Engineer: The target is a carboxypeptidase regulatory-like domain-containing protein from Planctomycetaceae.

Target sequence: MNSRLAVFTLFLTTSATLCGCGGEAPYTGDTRFPLTGKIVYRAEPISSGTLSLVPESGGLNPSGGTITNGEFRIPEEKGPNKGRYRVQVYWHKPTGKKIKDSDTGEEIDQVEQVIPPKYNDATELTVDITGDPEKDKLELTLQ

Starting minibinder: MLLQKIRIEDPKEGMIRLIFVELNKEKNILRFTLYGRDKDKKEPLKFVQQIGFHYKEGPVTKERMKEAFEEFKAMVEDNYPSIDSKKLILNV

All structures and effects on binding here are computed estimates, untested by experiment.

Does the binder's Gly52→Gln mutant bind more tightly or more loosely than the starting design?

Analyst: Far more loosely, by prediction. Gly52, in the binder's fourth strand, hydrogen-bonds through its backbone to the target's Gln88 and Tyr90. With glutamine, the binder cannot be placed reliably, so there are no new contacts to interpret. A long side chain may not fit where the backbone comes so close. The start remains the working design.

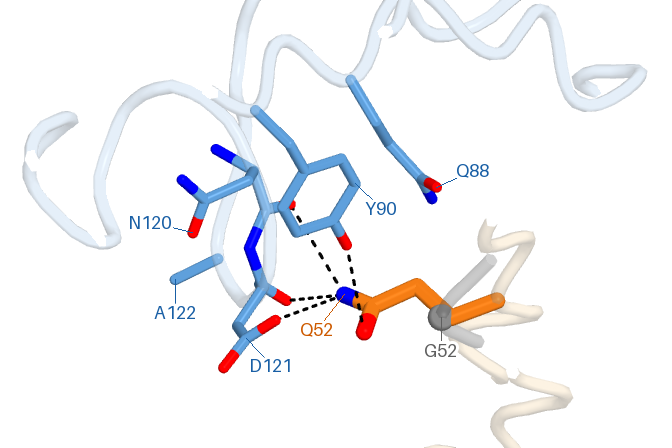
Gly52→Gln, with the old side chain gray, the new one orange, and target residues including Gln88, Tyr90 and Asp121 blue. The close-ups each come from a single predicted structure, whose polar contacts are dashed; only those that persist from model to model count as bonds in the text.

Engineer: Does Met75→Thr move the binder's affinity up or down?

Analyst: Down, in the predictions. Met75, on the binder's first helix, rests against the target's Ser52, Pro62 and Ser63, while threonine only grazes Pro62. Binder Gln50 also loses its backbone hydrogen bond to target Ser52, and binder Ile51 its contact with target Val54. Threonine is probably too short to fill this space, and the edit is dropped.

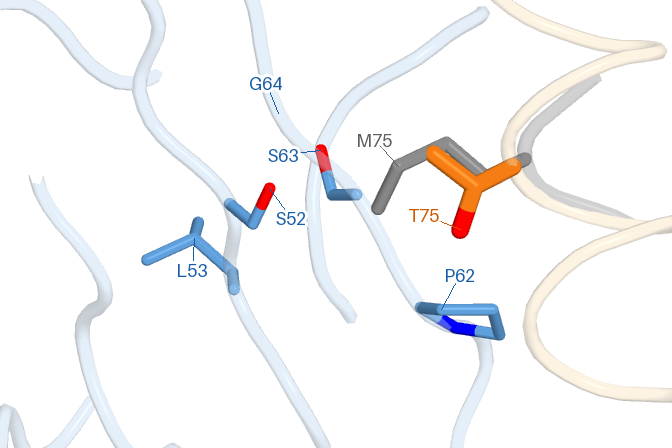
Met75→Thr, beside the target's Ser52, Pro62 and Ser63.

Engineer: True or false: Glu71→Leu makes it a weaker binder.

Analyst: False, it is predicted to become much stronger. The glutamate, on the same helix, only skims the target's Val54, Pro55 and Pro62. Leucine settles against the target's Tyr27, Pro55 and Pro62. Those rings offer a largely nonpolar surface, which likely suits a hydrocarbon side chain better than a charge that is costly to bury. This mutant becomes the working design.

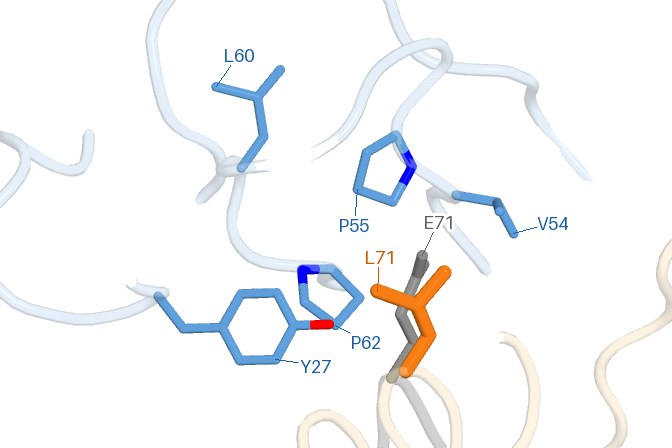
Glu71→Leu, among the target's Tyr27, Val54, Pro55 and Pro62.

Engineer: In which direction does Gln50→Val push binding?

Analyst: Nowhere much; computed binding stays put. In the binder's fourth strand, either residue makes a backbone hydrogen bond to target Ser52 and lies against target Tyr90. Neither interaction seems to need glutamine's amide. The working design keeps Gln50.

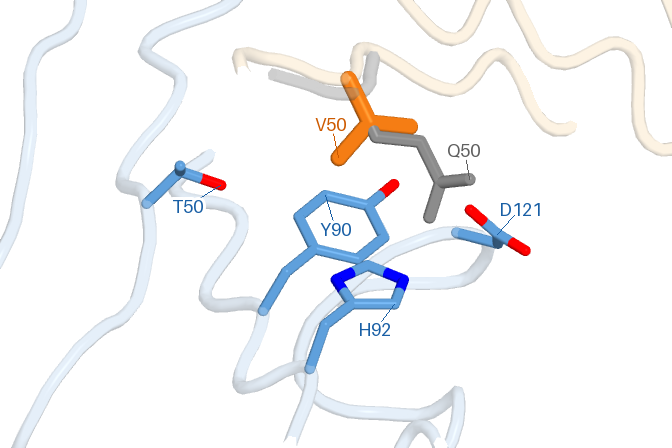
Gln50→Val, with the target's Thr50, Tyr90 and His92.

Engineer: How should the Glu70→Gln mutant rank against the working design?

Analyst: About level in predicted binding. This binder helix position trades a faint touch on target Tyr27 for contact with target Pro26. Removing the charge brings no evident benefit, so Glu70 stays.

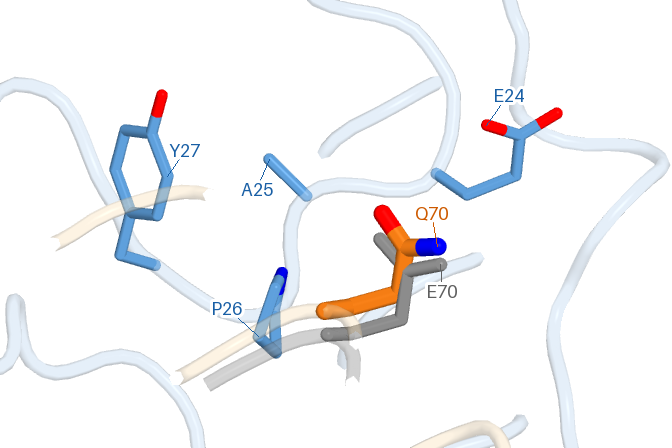
Glu70→Gln, near the target's Pro26 and Tyr27.

Engineer: Does the Arg7→His mutant hold the target more tightly or more loosely?

Analyst: Neither; it is expected to bind about as well. Arg7, in the binder's first strand, forms a salt bridge with target Glu106, whereas histidine leans on target Thr104. Binder Met75 also gains contact with the target's Ser52 and Ser63. Either these gains compensate or the bridge contributes little. Arg7 is retained.

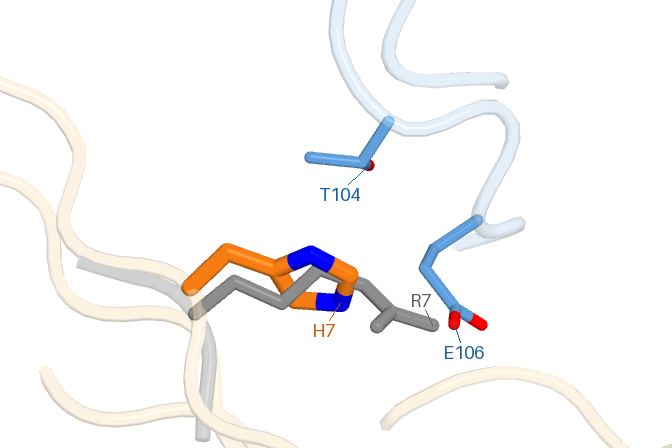
Arg7→His, with the target's Thr104 and Glu106.

Engineer: Does Ile51→Met send affinity up or down?

Analyst: Up, as modeled. Both side chains reach from the binder's fourth strand to target Val54, and the differences appear on the binder's helix. There, Met75 leaves target Pro62 and gains target Ser63 and Gly64, while binder Asn79 gains a hydrogen bond to the backbone of that glycine. The flexible, unbranched methionine may let strand and helix settle better against the target. The working design now carries Leu71 and Met51.

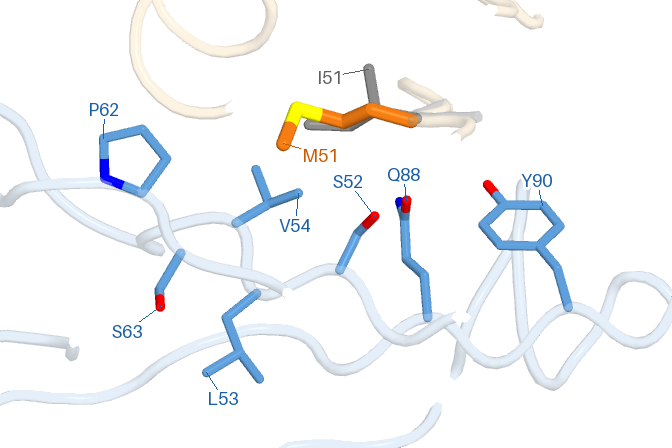
Ile51→Met, with target residues including Ser52, Val54, Pro62 and Ser63.

Engineer: True or false: Gly52→Leu weakens binding.

Analyst: True, and the predicted loss is large. Leucine keeps the backbone hydrogen bond to target Gln88, loses the one to Tyr90, and presses against the target's Gln88, Asn120 and Asp121. Binder Arg31 and His54 lose their packing against target Asp121 and Ala122, respectively. The added bulk probably wedges this region apart despite making contacts of its own. Gly52 stays.

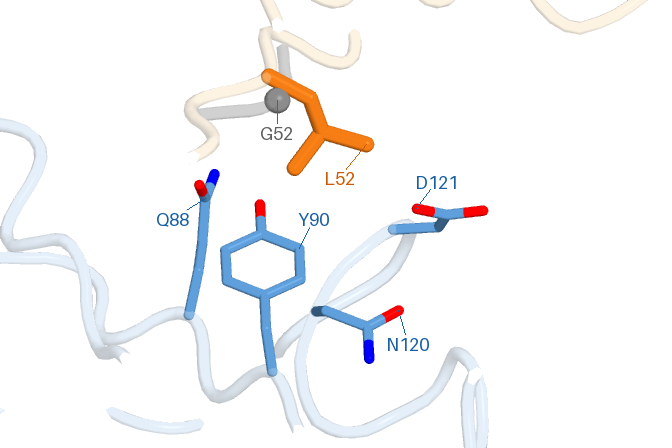
Gly52→Leu, among the target's Gln88, Tyr90, Asn120 and Asp121.

Engineer: Which way does Gly52→Ala push binding?

Analyst: Neither way, by prediction. Alanine keeps the backbone bond to target Gln88 and meets target Asp121. As with leucine, the bond to target Tyr90 disappears, along with binder Arg31's packing against Asp121. Those losses alone therefore seem insufficient to explain leucine's result, and size is the likelier cause: a methyl group appears to fit. The working design keeps glycine.

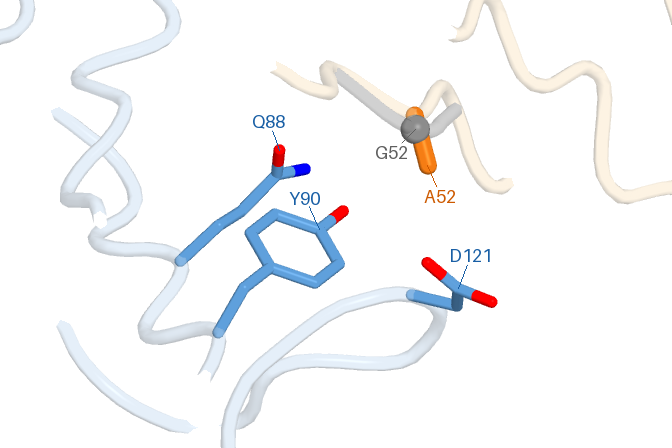
Gly52→Ala, beside the target's Gln88, Tyr90 and Asp121.

Engineer: Where does the Phe47→Ile mutant rank?

Analyst: Roughly level with the working design in computed binding. Phe47, in the binder's fourth strand, contacts the target's Thr50 and His92, and isoleucine retains only His92. Binder Gln50 gains a hydrogen bond to that histidine, while binder Gln49 loses one to the backbone of target Leu51. The aromatic ring seems dispensable, but with nothing gained overall, Phe47 stays.

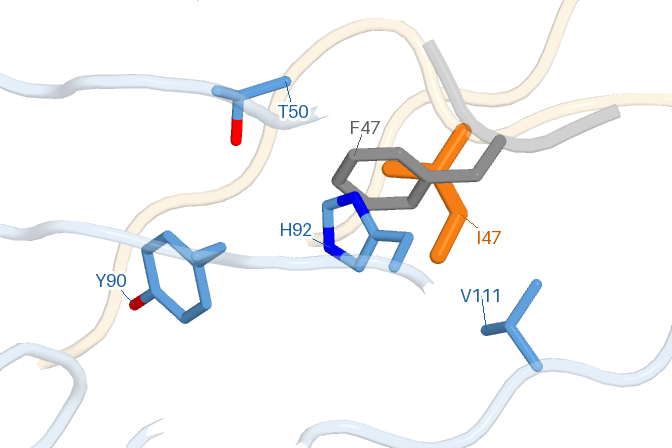
Phe47→Ile, with the target's Thr50, Tyr90, His92 and Val111.

Engineer: Is binding tighter or looser with Gly52→Pro?

Analyst: Much looser, the predictions say. Proline sits against the target's Gln88, Tyr90 and Asp121, but glycine's backbone hydrogen bonds are gone. Binder Leu71 also loses target Pro55, and binder Met75 loses target Ser63 and Gly64. Proline lacks an amide hydrogen and restricts the backbone, which plausibly distorts the strand and shifts the helix too. The edit is dropped.

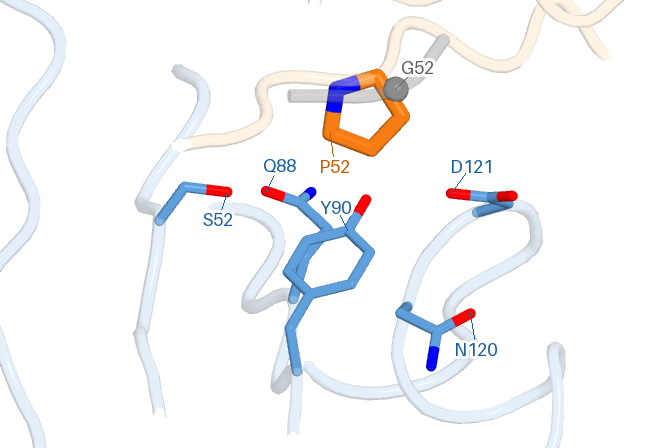
Gly52→Pro, with target residues including Gln88, Tyr90 and Asp121.

Engineer: Does His54→Asp raise or lower affinity?

Analyst: Neither, it seems from the modeling. Both residues lie against target Ala122 from the binder's fourth strand, suggesting that this contact needs no particular ring or charge. His54 is kept.

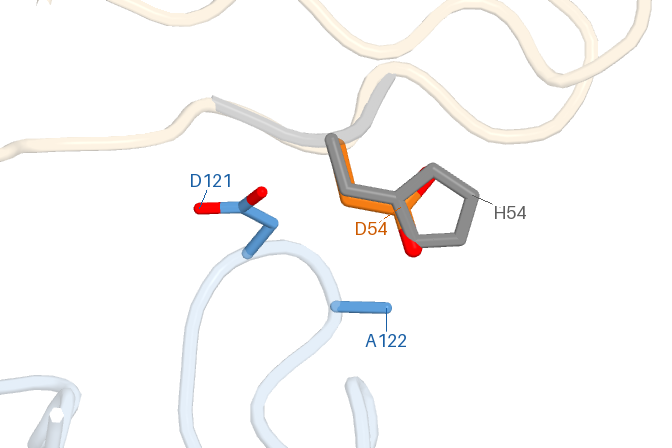
His54→Asp, near the target's Asp121 and Ala122.

Engineer: True or false: Ala68→Gly gives a weaker binder.

Analyst: False; its predicted binding hardly shifts. This binder helix position has no consistent contact with the target before or after. Glycine can destabilize a helix, but no cost to binding is apparent here. Ala68 remains.

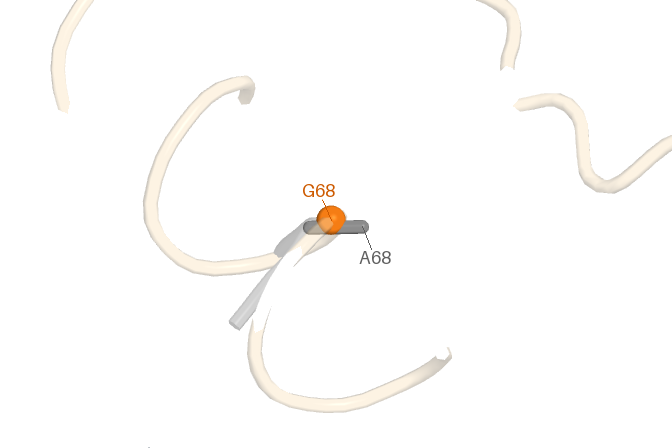
Ala68→Gly, with no target residue near enough to draw.

Engineer: In which direction does Arg37→Met move binding?

Analyst: It is expected to stay about where it is. Arg37, in the binder's third strand, forms a salt bridge with target Glu106, which methionine merely brushes. Water competes for charged groups, so the bridge may offer little net benefit. The working design keeps Arg37.

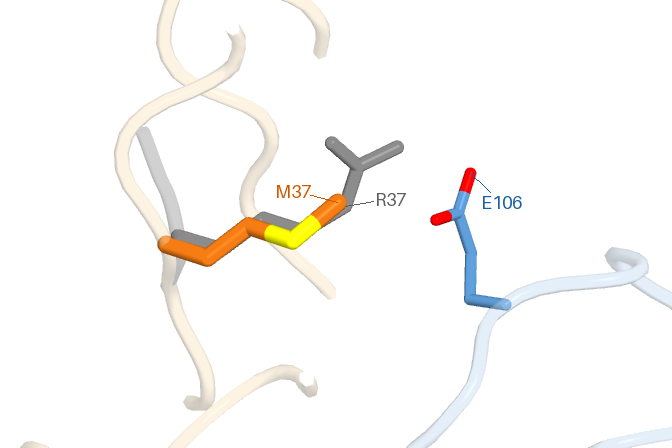
Arg37→Met, beside the target's Glu106.

Engineer: How does the Lys46→Asn mutant compare with the working design?

Analyst: About level, as computed. Lys46, in the binder's fourth strand, pairs with the charge of target Asp109, while the shorter, neutral asparagine scarcely reaches it. This salt bridge also looks individually expendable. Lys46 stays.

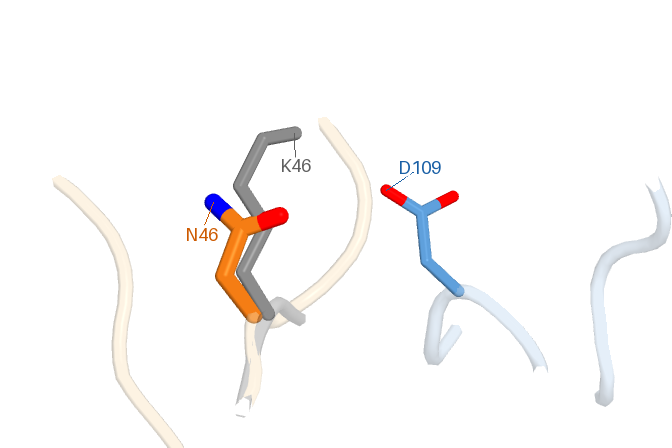
Lys46→Asn, beside the target's Asp109.

Engineer: Does the Glu70→Arg mutant bind more tightly or more loosely?

Analyst: Neither; modeled binding is about the same. Where the binder's glutamate only grazes target Tyr27, arginine lies against the target's Glu24 and Tyr27 and hydrogen-bonds with the tyrosine. The added contacts do not explain the flat result. Glu70 is retained.

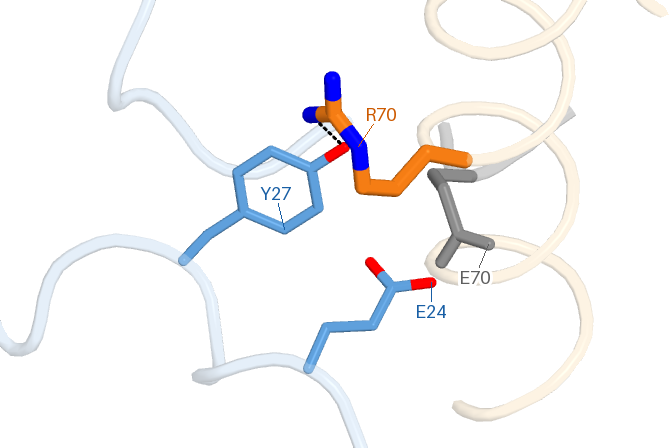
Glu70→Arg, with the target's Glu24 and Tyr27.

Engineer: Does Lys62→Ile take affinity up or down?

Analyst: In neither direction, by prediction. At this binder helix position, neither lysine nor isoleucine makes lasting contact with the target, so the added nonpolar surface presumably has nothing there to engage. Lys62 stays.

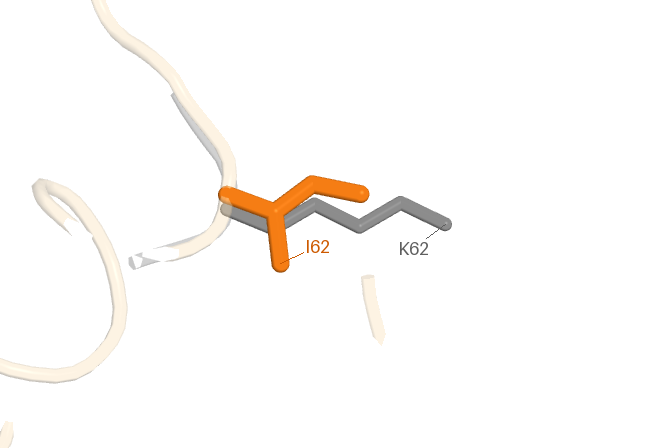
Lys62→Ile, with no target residue close enough to show.

Engineer: Which design comes out best overall?

Analyst: The one carrying Glu71→Leu and Ile51→Met, which is predicted to bind far better than the start, with a confidently modeled interface.

Its sequence: MLLQKIRIEDPKEGMIRLIFVELNKEKNILRFTLYGRDKDKKEPLKFVQQMGFHYKEGPVTKERMKEAFELFKAMVEDNYPSIDSKKLILNV

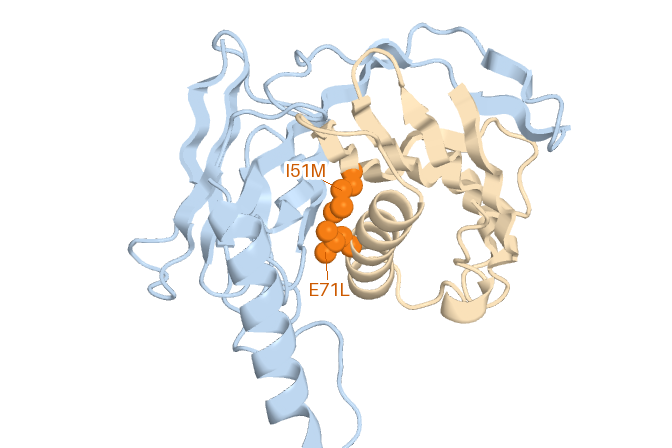
The whole final complex, with the target pale blue, the binder pale orange, and the binder's Met51 and Leu71 side chains as orange spheres.

Engineer: What does this target want from a binder?

Analyst: The predictions favor nonpolar side chains with enough reach: leucine at binder position 71 against the target's Tyr27, Pro55 and Pro62, methionine at 51 against target Val54, and methionine at 75 against the target's Ser52, Ser63 and Gly64. The binder's fourth strand lies close to the target, making backbone hydrogen bonds through Leu45, Gln50 and Gly52, and position 52 is best kept as glycine or alanine.

Binder positions 47, 50, 54 and 70 tolerate the replacements tried. The salt bridges from binder Arg7, Arg37 and Lys46 each appear dispensable, though their combined removal is untested. The predictions argue against glutamate at 71, a short polar residue such as threonine at 75, and especially a bulky side chain or proline at 52.